# A nanobody on the helices and loops of an alphaproteobacterial globin

The surface this nanobody covered on its target, a globin from Alphaproteobacteria, included an acidic N-terminal helix, the loop after it, and a later helix bearing hydrophobic side chains.

Target sequence: MDGALIEETFELAAELCEDLTPLVYARLFARHPDMEALFCMDPDQQVRGEMLSQVIRAMLDFVGNRQYGANLILSESMNHEGYGVSPAVFGTFFGVVAETLRDVLGQAWTPGIAGAWRELLEALEACVVDPTRS

Starting nanobody: QVQLQESGGGLVQAGGSLRLSCAASGIWDDVLFVAWYRQTPGKQRERIAIISKGGRTKYVDSVKGRFTISRDDAKNTMYLQMNSLIPEDTAVYYCNLVNLPGFKFRRFWGRGTQVTVSS

Structure prediction before any mutation:
Amino acid sequence: MDGALIEETFELAAELCEDLTPLVYARLFARHPDMEALFCMDPDQQVRGEMLSQVIRAMLDFVGNRQYGANLILSESMNHEGYGVSPAVFGTFFGVVAETLRDVLGQAWTPGIAGAWRELLEALEACVVDPTRS
Amino acid sequence: QVQLQESGGGLVQAGGSLRLSCAASGIWDDVLFVAWYRQTPGKQRERIAIISKGGRTKYVDSVKGRFTISRDDAKNTMYLQMNSLIPEDTAVYYCNLVNLPGFKFRRFWGRGTQVTVSS
């Protein structure tokens, strides 16, 4: 997985879009309407912000120094917060984020970037999917 | 509240070196990248060096091989080592930090530090 292309994606996105949050949640709820109920008691959108921050930290740690690994960060954050969000739901966020970034980048979403994100999503999904289930 | 403070600027003779520092108070944990910009009189700010969270760097051609950007996350500090300075490097140097809390990009600027390179 090419971490430089993942970081370049965020660098490009920072030039093209001020706030990805509404785009991410609009896509999430359009594709997964059942998840909207998880946020129905979220005044001031604090849960939404915290979830996205954890997603970002997992992605950046995975492509950076790998100090804790995405799996450890996600497990601690989700269990500690007590929101009842499963690893599978959190893994859905990674795909939605990637799709949102693809739309924001447009023609800047090169085949190289697409390949790097595909590999990142596969690796993150393996870390997030509970190995003790089923 | 995030504040950035540059230091290390000053007067130096051509061929000399300076090391600029940029200390951040507050939000370092969600940093996406940090950068150095410079501005000469009558021109717009130019990004001259950038370093990502993963440590990857990019430079404009005019400073490649002479300037080195680095970061120390434990000290919340970014550095710019400037070697082989020439009078054209005379400018106000600004540090810039971008973080991404909750997918909203936030940009922070330092106040600037003057670098003057005498011929």
């Amino acid at each position: 997985m090419d971490g430089a292309l993942i970081e370049e994606t965020f660098e490009l996105a920072a030039e093209l879009c001020e706030d990805l949050t509404p785009l991410v949640y609009a896509r999430l709820f359009a594709r997964h309407p059942d998840m909207e109920a998880l946020f129905c008691m979220d005044p001031d959108q604090q849960v939404r912000g915290e979830m996205l921050s954890q997603v970002i930290r997992a992605m950046l740690d995975f492509v950076g120094n790998r100090q804790y690994g995405a799996n450890l960060i996600l497990s601690e954050s989700m269990n500690h917060e007590g929101y009842g969000v499963s690893p599978a739901v959190f893994g859905t966020f990674f795909g939605v984020v990637a799709e949102t970034l693809r739309d924001v980048l447009g023609q800047a979403w090169t085949p190289g970037i697409a390949g790097a994100w595909r590999e990142l999503l596969e690796a993150l999904e393996a870390c997030v999917v509970d190995p003790t289930r089923s | 509240q995030v504040q950035l403070q540059e230091s290390g600027g000053g007067l130096v003779q051509a061929g000399g070196s300076l090391r600029l520092s940029c200390a951040a108070s507050g939000i370092w944990d969600d940093v996406l990248f940090v950068a150095w910009y410079r501005q000469t009189p009558g021109k717009q700010r130019e990004r001259i060096a950038i370093i990502s969270k993963g440590g990857r760097t990019k430079y404009v051609d005019s400073v490649k091989g002479r300037f080195t950007i680095s970061r120390d996350d434990a000290k919340n500090t970014m550095y710019l080592q400037m070697n082989s300075l020439i009078p054209e490097d005379t400018a106000v140097y600004y540090c810039n930090l971008v973080n991404l809390p909750g997918f909203k990009f936030r940009r922070f600027w330092g106040r600037g530090t003057q670098v003057t390179v005498s011929s």

All structures and outcomes here came from computational prediction, and none from experiment. Numbering runs sequentially along each chain and follows no antibody scheme.

At the start, the binder's CDR2 and framework R47 faced target E7 and E11. CDR1 reached target F10, E11, A14, R57 and L60, while CDR3 lay between the target's E18–T21 stretch and the helix carrying S53 and I56. Each round mutated the best design so far, called the reference, and was compared with it.

## CDR1 and the tip of CDR3

Round 1 made the CDR1 mutation F33->L, replacing a ring that rested against target E11 and A14. The predicted outcome for binding was a large decline. The binder could no longer be placed reliably, perhaps because the shorter, branched leucine covered the helix poorly or gave the binder's own loops less support.

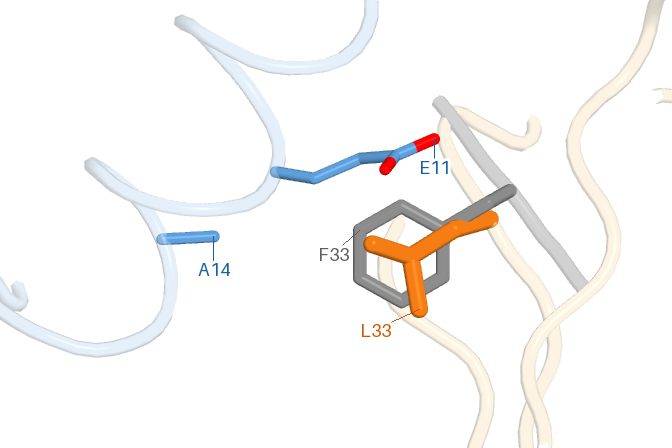
F33->L near target E11 and A14, with the old side chain gray, the new one orange and target residues blue. Throughout, dashed lines are the polar contacts of just the one model drawn; the text follows the consensus of the predictions, so the two can differ.

Round 2 made F103->G in CDR3. The phenylalanine had nestled among target L20, L52, I56 and V97, with a backbone hydrogen bond to L20. Predicted affinity stood above that of the reference, and G103 was carried forward. The L20 bond survived, and the backbones of binder G103 and L100 gained hydrogen bonds to target S53. Glycine probably let the loop settle closer, outweighing the lost hydrophobic contact.

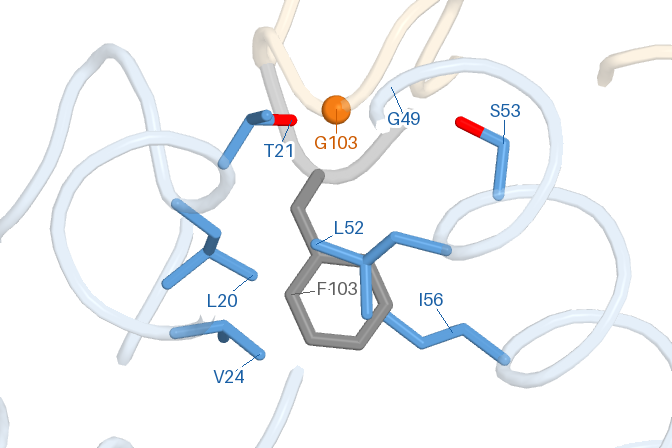
F103->G with target L20, L52, S53 and I56.

Round 3 combined D29->Y, G103->L and F105->W. Binder D29 had grazed target R57, G103 had bonded to L20 and S53, and F105 had covered A13, A14 and L20 while pairing its backbone with E18. The variant gave a large predicted loss of affinity. Y29 found no lasting partner, W105 kept its site and added target F10, and L103 made only glancing contact. The loop's bonds to target L20 and S53 vanished, suggesting trouble at the tip, though no mutation was isolated.

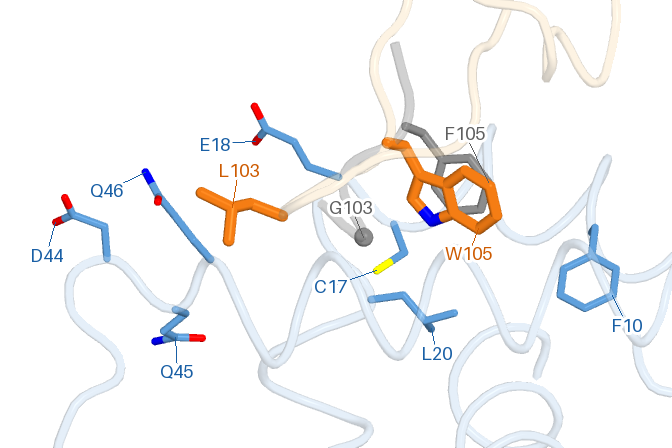
F105->W and G103->L with target F10, E18, L20 and Q45.

## CDR2 charges and the flanks of CDR3

Round 4 tried R56->N, G103->S and R107->L. In CDR2, R56 had lain along target G3 and A4, formed a salt bridge with E7 and bonded to the V63 backbone. G103 had held target L20 and S53, and R107 had paired with E15. I'd call this a heavy loser for predicted binding. No dependable binding arrangement emerged. Removing positive charge opposite an acidic helix and crowding the tip were both plausible causes.

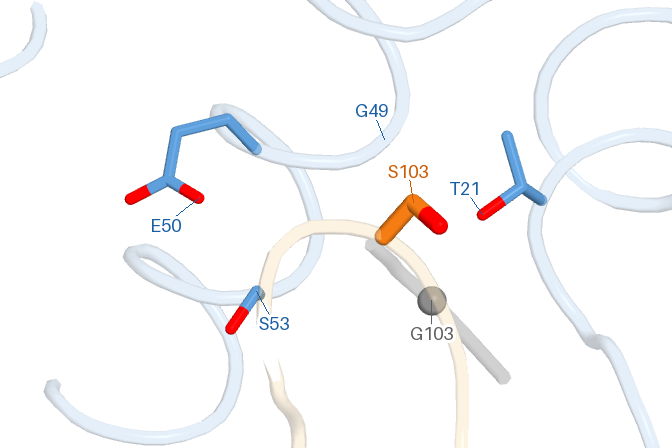
G103->S with target T21, G49, E50 and S53.

Round 5 changed only F105->L, at the CDR3 ring covering target A13, A14 and L20. The modelled result for binding was a decline. Leucine kept those neighbors and the backbone bond to target E18. Elsewhere, binder K58 lost its salt bridge to target E11, while K104 gained one to D19, and V98 and L100 added contacts. A broad ring may have filled this patch better, though the contacts alone did not settle it.

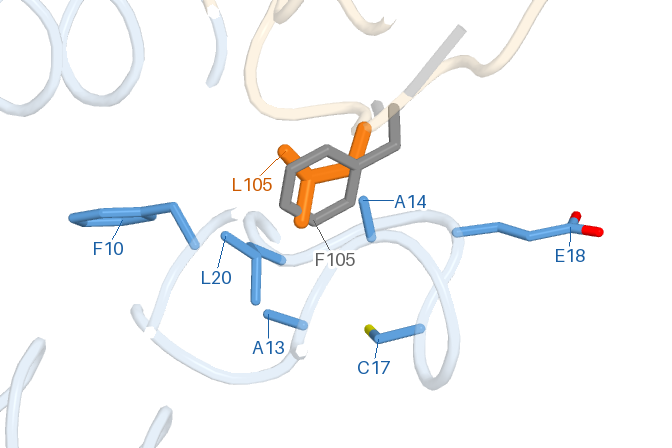
F105->L with target A13, A14, E18 and L20.

Round 6 paired K58->D with G103->Q, altering the CDR2 lysine that bridged to target E11 and the glycine bonded to L20 and S53. Computed affinity fell far below the reference. D58 had no stable partner, and Q103 merely leaned on target G49. Binder I50 lost target E11, L100 lost S53 and G102 lost T21. Charge repulsion and a displaced tip probably both contributed.

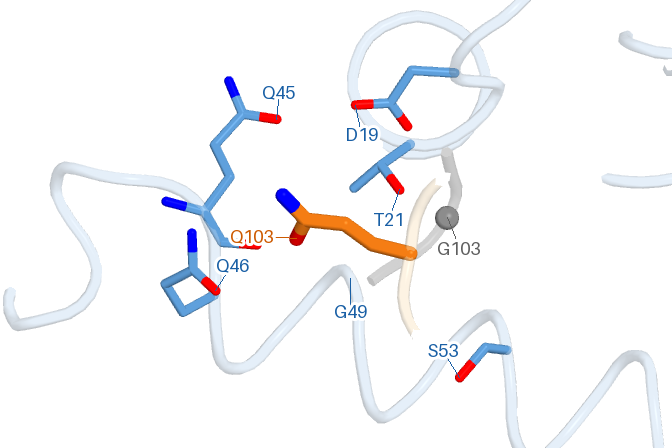
G103->Q with target T21, G49 and S53.

Round 7 introduced G102->D and G103->D, where the glycine backbones had together bonded to target L20, T21, E50 and S53. This variant brought a steep predicted loss. Those bonds disappeared, leaving D102 brushing target G49 and S53 and D103 against G49, although binder K58 gained a salt bridge to E8. Aspartates likely suited neither the tight turn nor the nearby target acids D19 and E50.

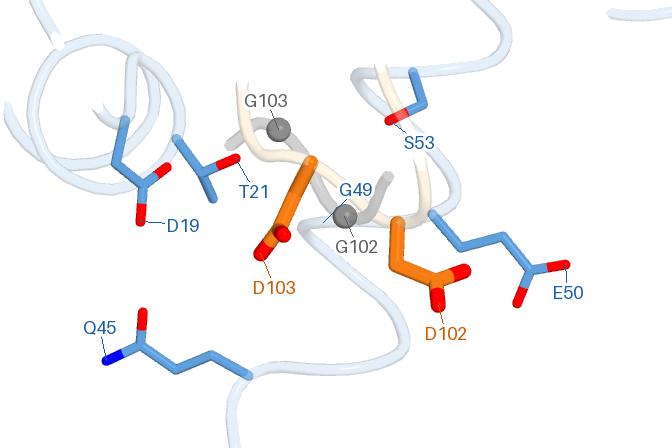
G102->D and G103->D with target D19, T21, E50 and S53.

Round 8 made L32->Y, R56->K and F105->E. Binder L32 had lightly touched target I56 and L60, R56 had gripped the region around E7, and F105 had covered A13, A14 and L20. I'd count the set a big loser in predicted binding. Y32 hydrogen-bonded to target E7, but K56 only skimmed A4 and E7, and E105 left the surface. Despite some new contacts elsewhere, binder G102 lost target T21 and S53. A carboxylate was probably a poor match for the nonpolar patch under position 105.

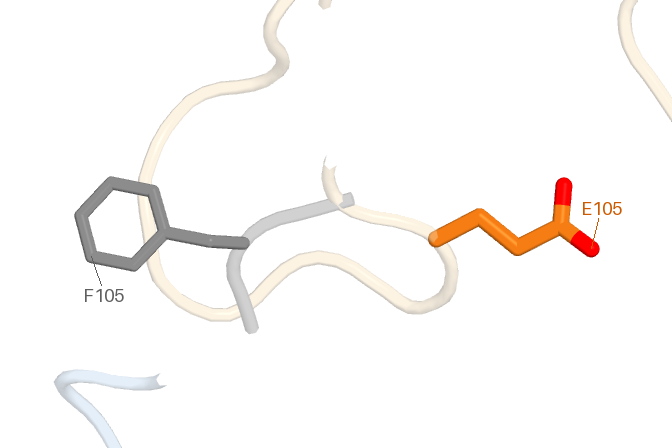
F105->E, with the old binder laid onto the new pose and no target residue near enough to draw.

## The edges of the site and the CDR3 turn

Round 9 combined L32->I, P101->I and R107->K. Binder L32 had been in loose contact with target I56 and L60, P101 had grazed E50 and S53, and R107 had bridged to E15. The predicted effect on binding was an improvement, and all three mutations joined the reference. I32 sat more firmly against target L60, I101 stayed peripheral, and K107 bonded to the A14 backbone, while binder L100 lost its S53 bond. A better fit at L60 may have helped, but the credit could not be divided.

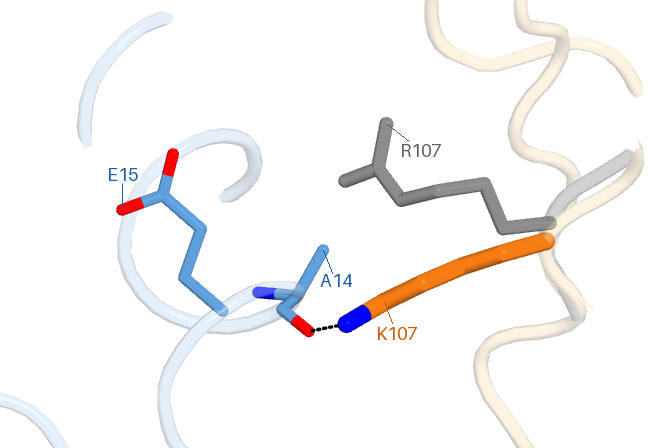
R107->K with target A14 and E15.

Round 10 tried K58->N, G103->Y and K104->M. The lysines had met target E11 and D19 respectively, and G103 had bonded to L20, G49 and S53. Expected affinity stood far below the reference. The prediction gave no trustworthy placement, plausibly because the binder shed charge opposite target acids while gaining bulk at the turn.

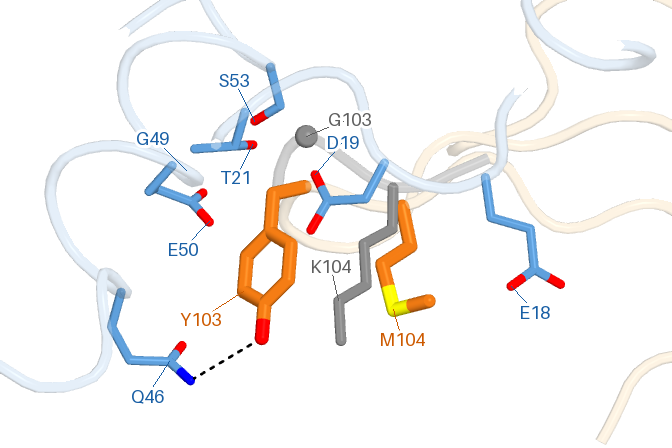
G103->Y and K104->M with target D19, T21, G49 and S53.

Round 11 made I50->N and R56->E in CDR2. Binder I50 had rested on target E11, and R56 had covered G3 and A4 while bridging to E7. The variant showed a predicted loss. N50 hydrogen-bonded to target E11 and the G54 backbone to E7, but E56 retained only A4. The new bonds apparently did not repay the loss of a salt bridge and an acid placed near E7.

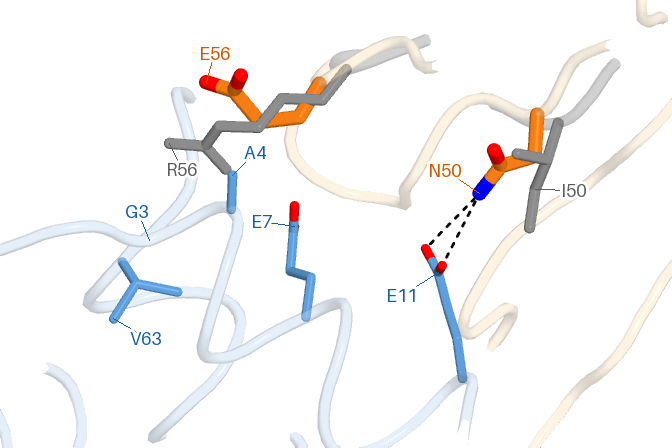
I50->N and R56->E with target A4, E7 and E11.

Round 12 made I101->E and G103->F. Binder I101 had just reached target S53, and G103 had bonded to L20, G49 and S53. I'd call the pair a decided loser for modelled binding. E101 remained marginal. F103 kept the L20 bond and filled the pocket around target L52, I56 and V97, but the G49 and S53 bonds went, as did binder G102's bond to T21. As in round 2, burying the ring seemed to cost backbone fit.

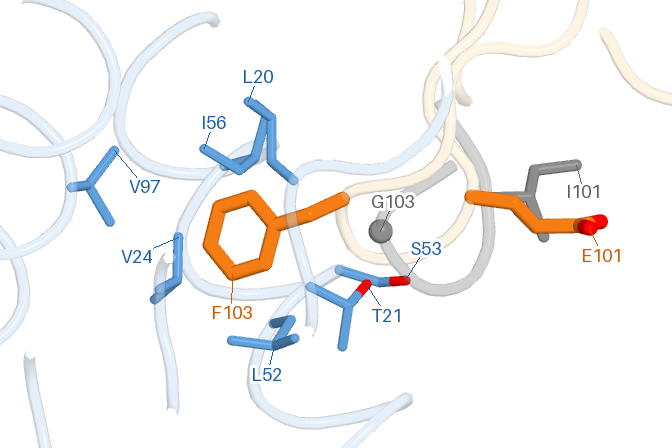
G103->F and I101->E with target L20, L52, S53, I56 and V97.

Round 13 paired G103->F with K107->R, replacing the same glycine and the lysine bonded to the target A14 backbone. The computed outcome for binding was a decline. F103 again filled the pocket at the expense of the G49 and S53 bonds, and R107 bridged to target E15. The drop was smaller than in round 12, hinting that E101 had added a penalty or that R107 offset part of this one.

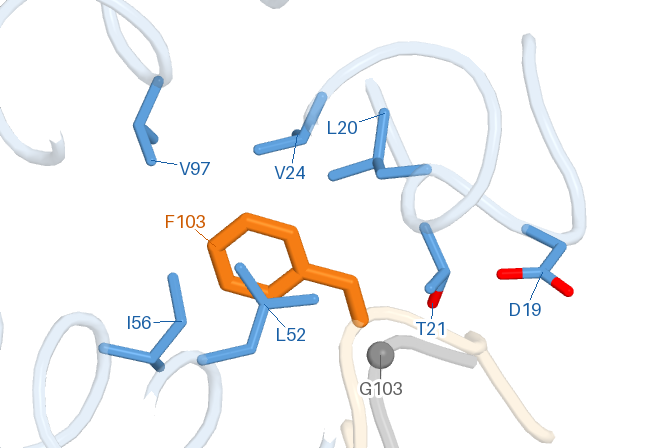
G103->F with target L20, V24, L52, I56 and V97.

Round 14 made G102->R and F105->Y. Binder G102 had bonded to target T21 and S53, and F105 had covered A13, A14 and L20. Predicted affinity stood about level with the reference, which was retained. R102 preserved its backbone bonds and leaned on target G49, while Y105 kept the ring's contacts and bonded to the F10 backbone. Binder G103 lost its G49 and S53 bonds, so gains and losses may have cancelled.

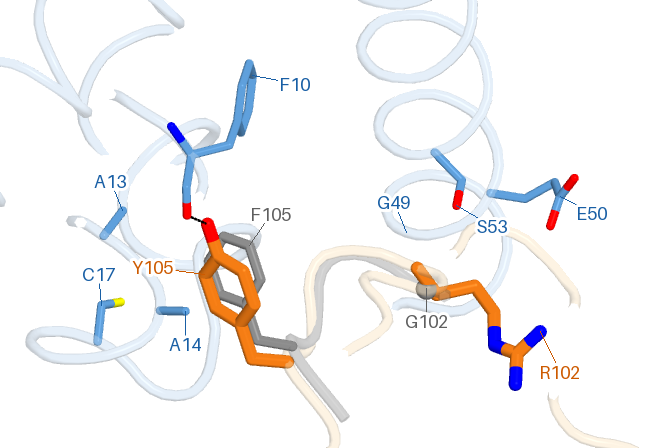
G102->R and F105->Y with target F10, A14, G49 and S53.

## The CDR2 turn and the hydrophobic contacts

Round 15 made V31->S in CDR1 and G54->A in CDR2. Binder V31 had no persistent target contact, and G54 had only brushed target E7. The variant delivered a predicted gain and became the reference. S31 stayed off the interface, A54 settled against target G64, and binder L100 added contact with S53. The new methyl group may have filled a small gap, although an indirect effect of S31 remained possible.

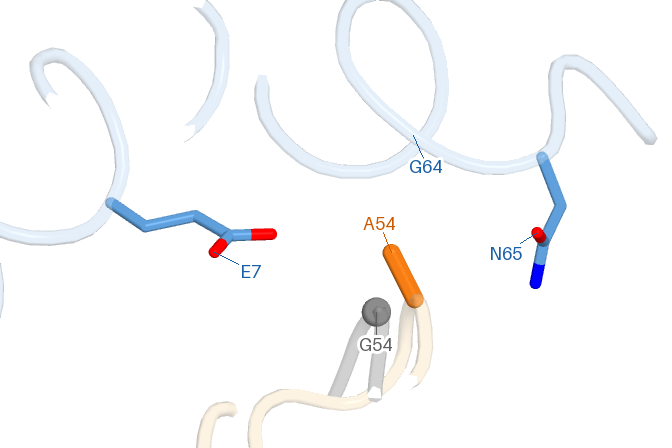
G54->A with target E7, G64 and N65.

Round 16 made F33->K and L100->Y. Binder F33 had rested on target E11, and L100 had lain against S53 and I56 with a backbone bond to R57. I'd call this a loser for predicted binding. K33 kept contact with target E11 without forming a salt bridge, and Y100 reached L20 and L52 but lost the R57 bond. Binder R47 lost its bridge to E11, and the T21 bond shifted from G102 to G103. Either substitution could have unsettled the fit.

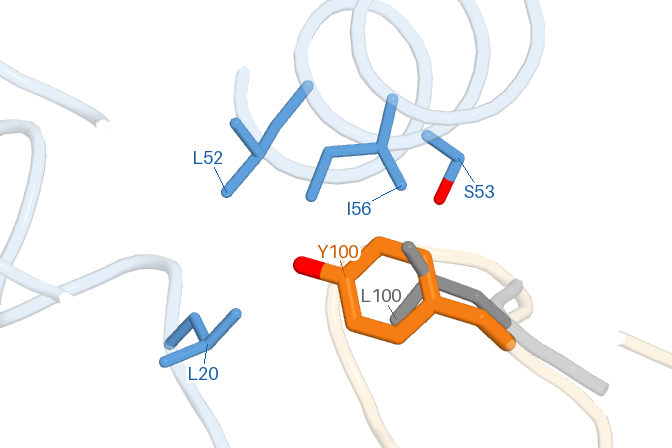
L100->Y with target L20, L52, S53 and I56.

## The interface as a whole

The best design was that of round 15, carrying V31->S, L32->I, G54->A, P101->I, F103->G and R107->K. Its predicted binding was far better than the start's, and its interface was modelled with confidence.

Final nanobody: QVQLQESGGGLVQAGGSLRLSCAASGIWDDSIFVAWYRQTPGKQRERIAIISKAGRTKYVDSVKGRFTISRDDAKNTMYLQMNSLIPEDTAVYYCNLVNLIGGKFRKFWGRGTQVTVSS

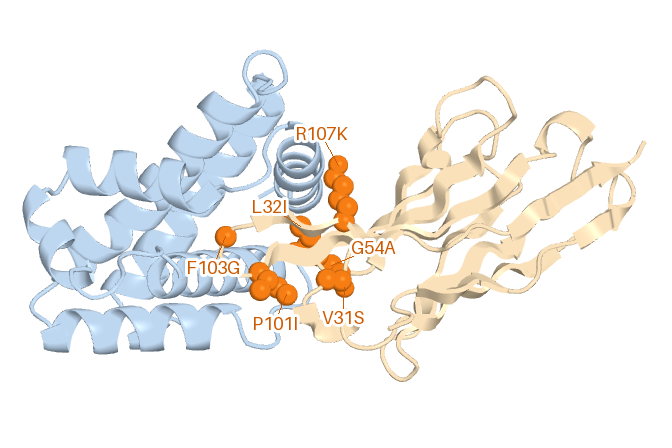
The final complex, with the target pale blue, the binder pale orange and side chains that differ from the start as orange spheres.

Along the acidic helix, the predictions favored positive partners: binder R56 for target E7, R47 and K58 for E11, and K107 for E15. They also favored nonpolar cover, with binder F33 and I50 on target E11, I32 on L60, L100 on I56 and a small A54 beside G64. Binder position 105 suited an aromatic ring over target A13, A14 and L20, with tyrosine tolerated in one paired change.

At the CDR3 tip, the predictions favored backbone hydrogen bonds to target L20, T21, G49 and S53 over filling the hydrophobic pocket. Glycine at binder 103 outperformed every variant with a side chain there, whereas 102 could accept arginine. They argued against leucine at 33 or 105 and, from combined mutations only, against acids at binder 56, 58, 101–103 and 105.